The binding site on this bacterial DUF1415 domain-containing protein poses a problem of mixed chemistry. Its helices present methionine, leucine and phenylalanine beside glutamate, lysine and glutamine, so a partner must cover greasy surface while accommodating polar groups that water already serves well. The partner here is a helical minibinder of 72 residues. All structures and binding effects described are computed, not measured.

Target sequence: MSNYTVPEIIQQTKNWVERIVVGFNFCPFAKREVLRNSIRYLVSTSSSMEFVMLEFVEELKRMDADETIETTLIIYPKLFGDFEEYLDLVDMGQSFLQQLGYEGTYQLASFHPEYCFADVEQDDASNFTNRSPYPTLHLIREASIERALEHYDNPESIPDRNIAFAREKGKKVLQKILLDCYQL

Starting binder, the first lead: MSVLEEFLEALDEQRGLSPEGLYEFLEDYLEYLEEEYEKAKEKDEEKAKSLKDMIAIVLVMIDIIEPQIAKQ

This is the structural model for those sequences.
Amino acid sequence: MSNYTVPEIIQQTKNWVERIVVGFNFCPFAKREVLRNSIRYLVSTSSSMEFVMLEFVEELKRMDADETIETTLIIYPKLFGDFEEYLDLVDMGQSFLQQLGYEGTYQLASFHPEYCFADVEQDDASNFTNRSPYPTLHLIREASIERALEHYDNPESIPDRNIAFAREKGKKVLQKILLDCYQL
Amino acid sequence: MSVLEEFLEALDEQRGLSPEGLYEFLEDYLEYLEEEYEKAKEKDEEKAKSLKDMIAIVLVMIDIIEPQIAKQ
Repeated sequence: MSNYTVPEIIQQTKNWVERIVVGFNFCPFAKREVLRNSIRYLVSTSSSMEFVMLEFVEELKRMDADETIETTLIIYPKLFGDFEEYLDLVDMGQSFLQQLGYEGTYQLASFHPEYCFADVEQDDASNFTNRSPYPTLHLIREASIERALEHYDNPESIPDRNIAFAREKGKKVLQKILLDCYQL
Repeated sequence: MSVLEEFLEALDEQRGLSPEGLYEFLEDYLEYLEEEYEKAKEKDEEKAKSLKDMIAIVLVMIDIIEPQIAKQ
């Protein structure tokens, strides 16, 4: 009834990347990655936190071995529906990046259906810059970010531009577009 | 405290180690985990599963850092 297959979950996430992330220019480097077909989509079917973290460290090793993967989206369709539990996952991932010496090599970005920025109201439209169809970890090479932003005017203004854009669009419009991403 | 939480606390105490120091810690911790797995594997199925997964995590971490120490 509410169970999508792995290919369907991937397509729902691709809809979000294309329509919101790229479509509203929330992540300027994402357009390049879509065009280069360099995004790896990994759907986690794990039921335990240990196996989730095993998948995470294996993905770090995979990206080390395969430079054609500029970024990996690790999608959790069955875990981390609670945003606080998701934040614990993010903290663990950051700890592993630090301890393994990957600071400066990979970044971890956070996406969640209920994403809420610190000090922002839950119903603020700006939260939709990071609201995805499923809880998702985003592993990206620092070098890929640097290349994508090399010719971007005022990259430091991206967060403020995204906030202003999202607030102008409004929560109701953004919510409808996000919900439409689940339609196959 | 879960097996993963125990590892993360132990790992946090090792902040600032060289790649060589981290490798030694992980090898020692792997030995500890293998001993705990042997104790649990026929007596506590849930813990044994967690330990087995944790052993795999540590093995992958060793694989990641081992090339860094071989460059010396």

## P19N

Binder P19, in helix 2, makes no steady target contact. The P19N mutant is predicted to bind worse than the current lead. Asparagine makes no steady contact either, and binder D63 stops packing against target K61. Any effect is probably indirect, perhaps through losing proline's rigidity.

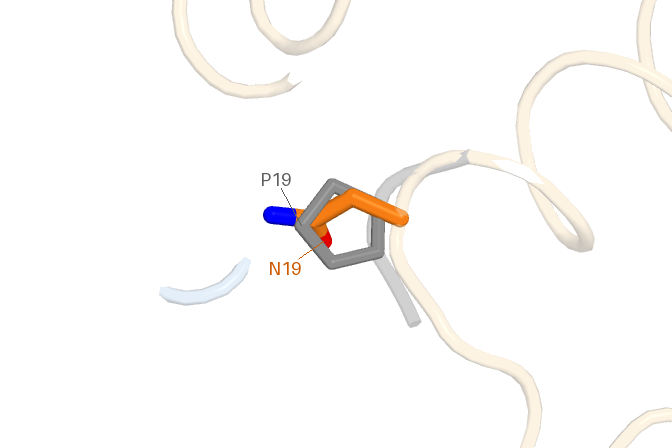
P19N, with no target residue near enough to draw; close-ups show old side chains in gray, new ones in orange and target residues in blue. Each close-up shows one of several predicted models, with close polar atoms joined by dashes; the text goes by what most predictions agree on, which may be fewer bonds.

## V3A

Binder V3, in helix 1, only grazes target E50. With V3A included, the binder is expected to fall far short of the current lead. No reliable bound arrangement emerges, and so slight a contact does not explain the loss.

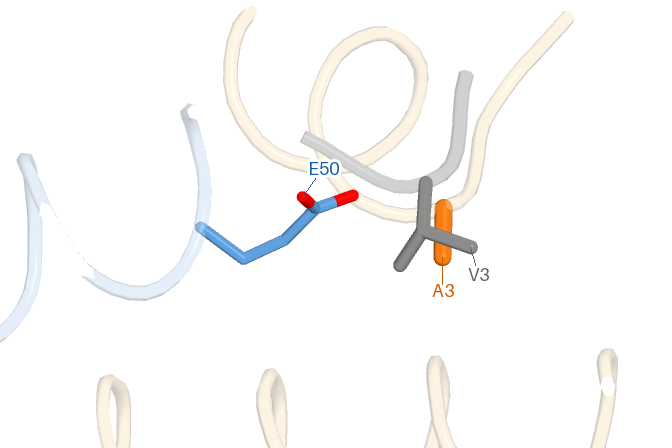
V3A beside target E50.

## R15Y

Binder R15, in a loop, hydrogen-bonds to target Q98. Next to the current lead, the R15Y mutant binds far worse in the model. Its placement is uncertain; tyrosine may be unable to reproduce arginine's flexible polar reach.

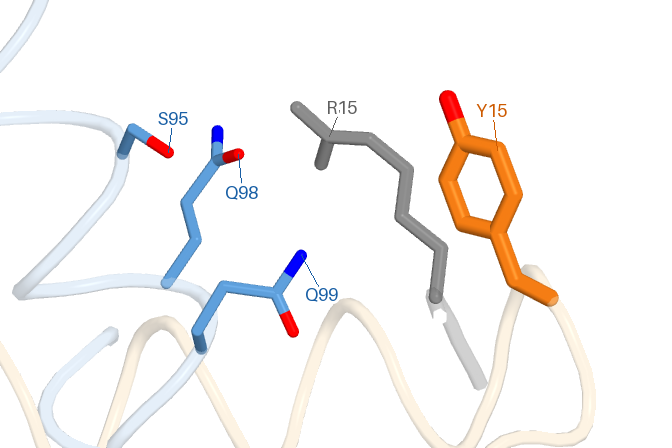
R15Y overlaid on the lead's pose, with target S95, Q98 and Q99.

## F7W

Binder F7, in helix 1, rests against target F96. The F7W mutant is predicted to bind far worse. It has no dependable pose, and one possibility is that the larger indole cannot fit where a phenyl ring does.

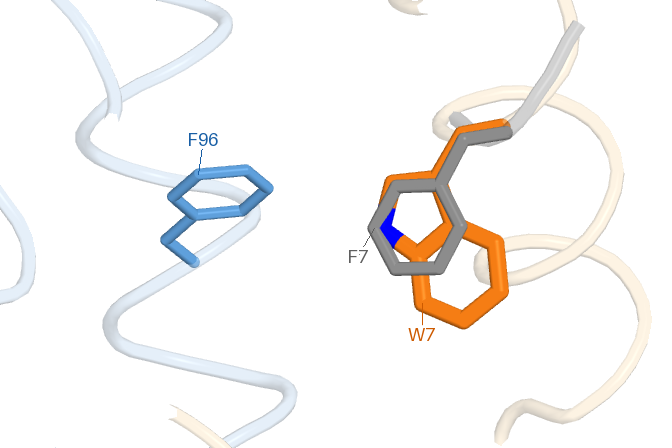
F7W overlaid on the lead's pose, with target F96.

## D12R and E66K

Both edits reverse a negative charge. Binder D12 brushes target Q99, while binder E66 has no steady target contact. Carrying both, the binder is expected to trail the current lead badly. No convincing complex forms, and neither reversal can be singled out.

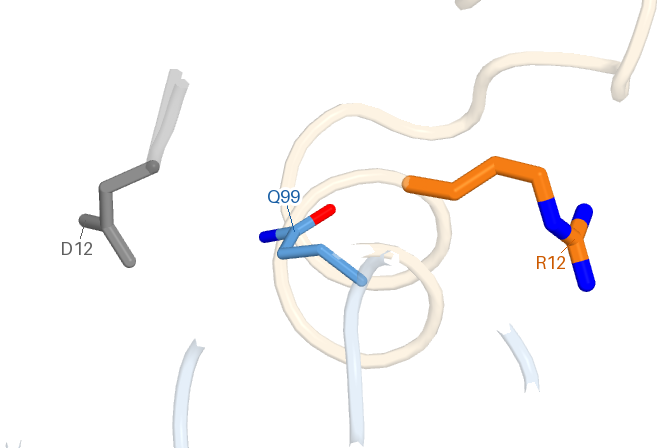
D12R overlaid on the lead's pose, with target Q99.

## S50A and D53Y

In binder helix 3, S50 scarcely reaches target E50, and D53 lies against that same glutamate. Compared with the current lead, this mutant has better predicted binding, and both edits are carried forward. Binder A50 now packs against target E50, and binder Y53 against target E50 and F51. Removing a carboxylate beside another plausibly relieves repulsion while the ring covers nonpolar surface, though the edits' shares are unresolved.

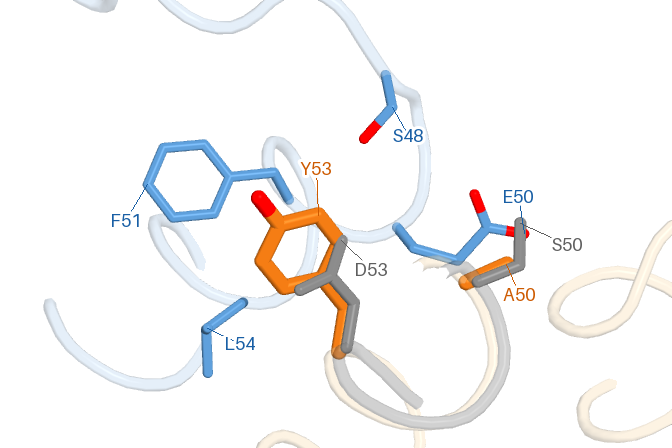
S50A and D53Y, with target S48, E50, F51 and L54.

## L8K

Binder L8, in helix 1, touches target M92 and F96. The L8K mutant is predicted to bind better and becomes the current lead. Lysine keeps only the M92 contact, while target F96 gains binder L11 as a partner and loses binder I57. Lysine's hydrocarbon stem may suffice here, with its charge perhaps suited by nearby target D91, although no salt bridge is seen.

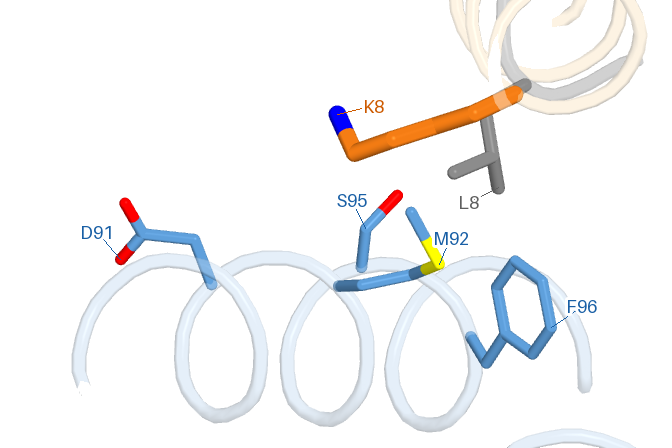
L8K, with target D91, M92, S95 and F96.

## M61V

Binder M61, in helix 3, spans target F96 and L100. With M61V, the binder is expected to perform far below the current lead. Valine reaches only L100. Binder L11 also loses target F96 and its backbone hydrogen bond to target Q99, and binder I64 loses target L100. The shorter side chain seems to loosen a whole cluster.

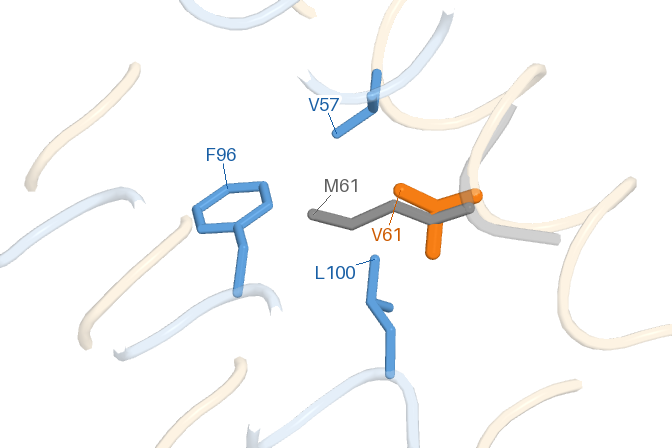
M61V, with target V57, F96 and L100.

## L11I and I57T

Binder L11 packs against target F96 and Q99, with a backbone hydrogen bond to the latter; binder I57 covers target E50, M53 and L54. Beside the current lead, the double mutant shows far worse modelled binding. No trustworthy pose results. Altered branching at 11 or a hydroxyl in greasy surroundings at 57 could each contribute.

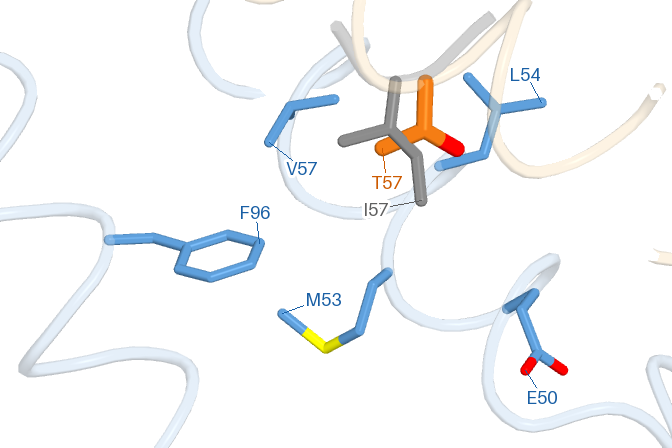
I57T overlaid on the lead's pose, with target E50, M53, L54, V57 and F96.

## Y53I

Binder Y53 lies against target E50 and F51. The Y53I mutant is predicted to bind about equally well, and tyrosine stays. Isoleucine keeps both contacts and adds target L54, suggesting that nonpolar bulk serves here without an aromatic ring.

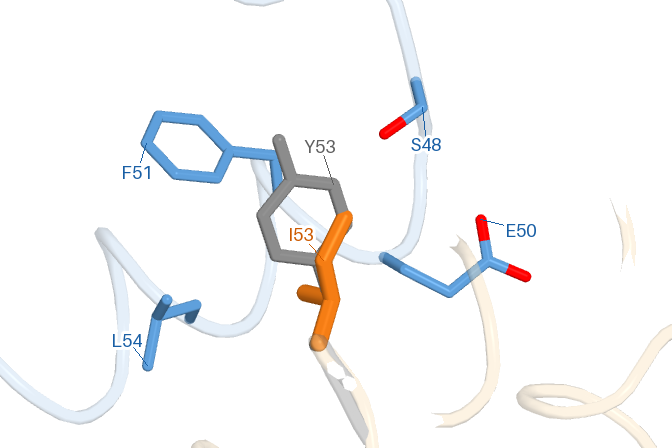
Y53I, with target S48, E50, F51 and L54.

## L11Y

This edit enlarges binder L11, the neighbour of target F96 and Q99. With L11Y, the binder is expected to underperform the current lead. Tyrosine preserves both contacts and the backbone hydrogen bond, and binder R15 gains a backbone hydrogen bond to target Q99. The contacts therefore leave the decline unexplained.

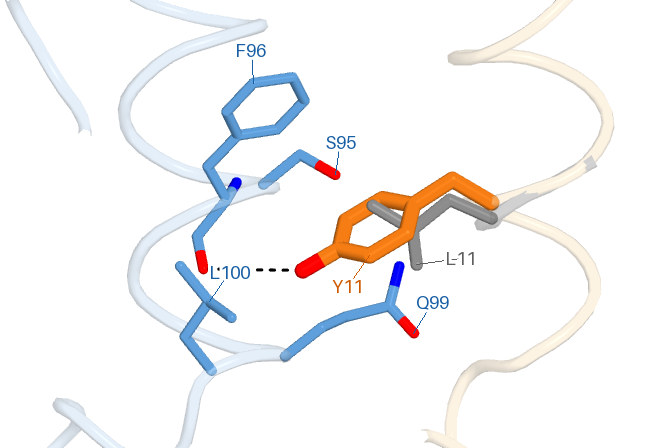
L11Y, with target S95, F96, Q99 and L100.

## D12E

In the current lead, binder D12 hydrogen-bonds to target S95. By comparison, the D12E mutant has much the same computed binding, and aspartate is retained. Glutamate keeps that bond, so either acid appears adequate, although hydrogen bonds from binder L11 to target Q99 and binder Q68 to target L100 disappear.

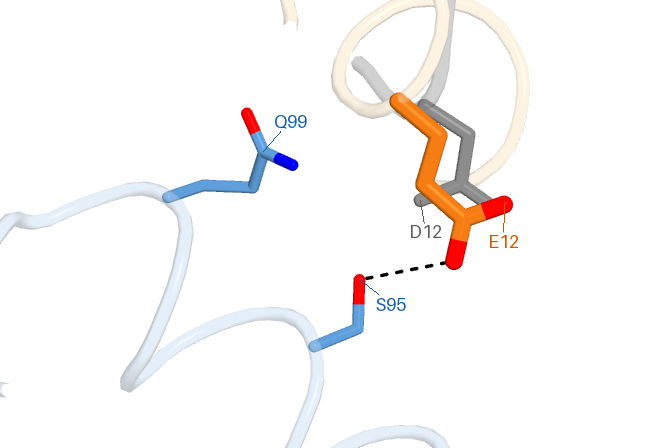
D12E, with target S95 and Q99.

## R15Q and I57F

Binder R15 now only skims target Q99, while binder I57 sits against target E50, M53 and L54. This mutant is predicted to bind far worse. Binder Q15 has no steady contact, and binder F57 trades target E50 for V57 and F96. The pose shifts: binder L11 loses target F96 and its hydrogen bond, and binder V60 loses target K61. The ring may wedge the surfaces apart, but its effect is not isolated.

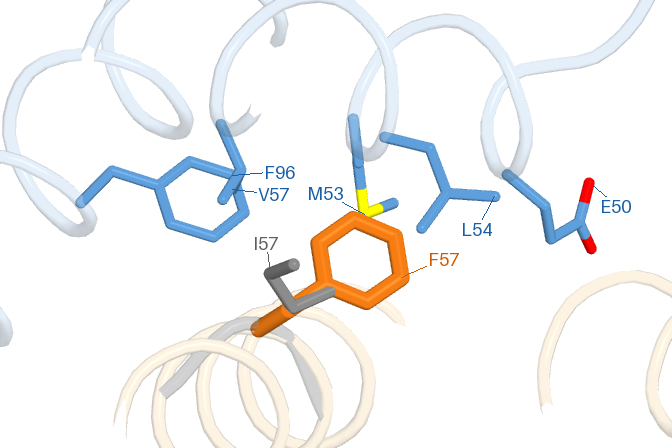
I57F, with the old binder overlaid on the new pose, beside target E50, M53, L54, V57 and F96.

## R15Y and M61V

These edits replace binder R15, at the fringe of target Q99, and binder M61, against target F96 and L100. Together they are expected to leave the binder far behind the current lead. No credible pose is found. Each was very costly alone, R15Y in the starting design, and neither evidently rescues the other.

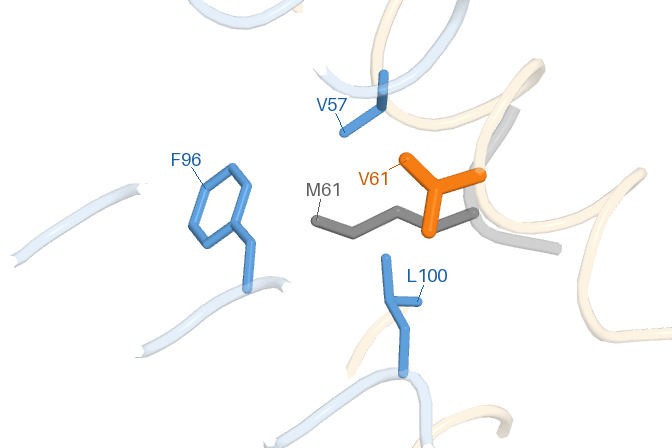
M61V overlaid on the lead's pose, with target V57, F96 and L100.

## L11Y and V60W

Binder L11 meets target F96 and Q99, and binder V60 meets target V57, E58 and K61. Next to the current lead, this mutant binds far worse in the prediction. Both rings keep those neighbours, and binder D12 gains a hydrogen bond to target Q99. However, position 11 loses its backbone hydrogen bond, and binder I57 and D63 stop packing against target E50 and K61, respectively. Since L11Y alone costs less, tryptophan probably adds crowding.

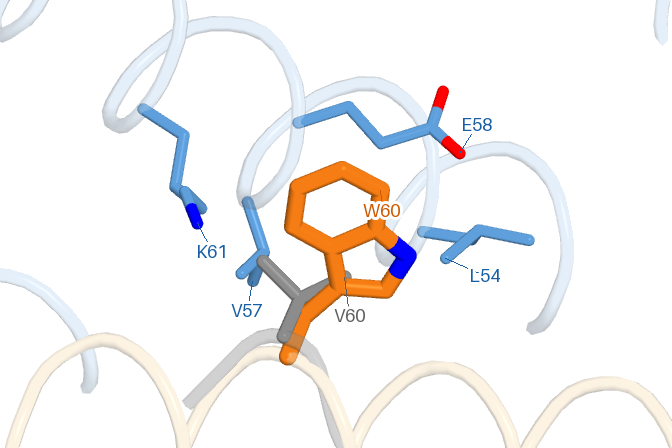
V60W, with target L54, V57, E58 and K61.

## What the site asks of a binder

The best design carries L8K, S50A and D53Y. It is predicted to bind far better than the start, with a confidently modelled interface.

Final sequence: MSVLEEFKEALDEQRGLSPEGLYEFLEDYLEYLEEEYEKAKEKDEEKAKALKYMIAIVLVMIDIIEPQIAKQ

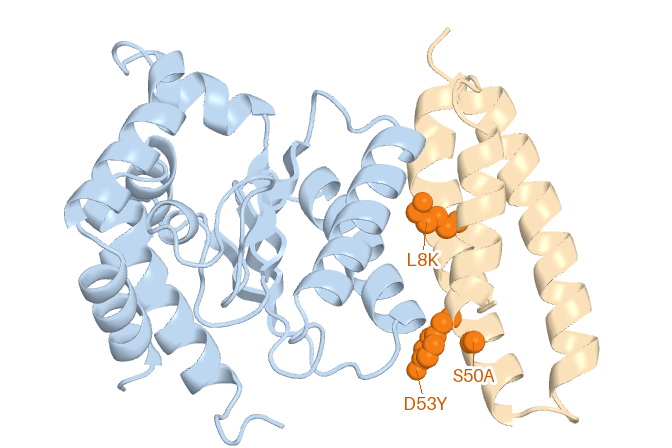
The final complex, with the target in pale blue, the binder in pale orange and changed side chains as orange spheres.

The predictions favor closely fitted nonpolar side chains on binder helices 1 and 3. Binder F7, L11 and the long M61 gather around target F96; binder L4, I57 and V60 cover the helix bearing target M53, L54 and V57; binder I64 and I65 meet target L100.

At the margins, they favor lysine over leucine at binder position 8, and alanine at 50 together with tyrosine or isoleucine at 53, beside target E50. Either acid at binder position 12 can bond to target S95, and binder D63 pairs with target K61.

They disfavor larger rings at binder positions 7 and 11, and probably 60, as well as shortening M61. Replacing binder I57 fares poorly, though only paired edits test it. Binder V3, R15 and P19 are also best kept, since sparse contact with the target does not make a residue free to change.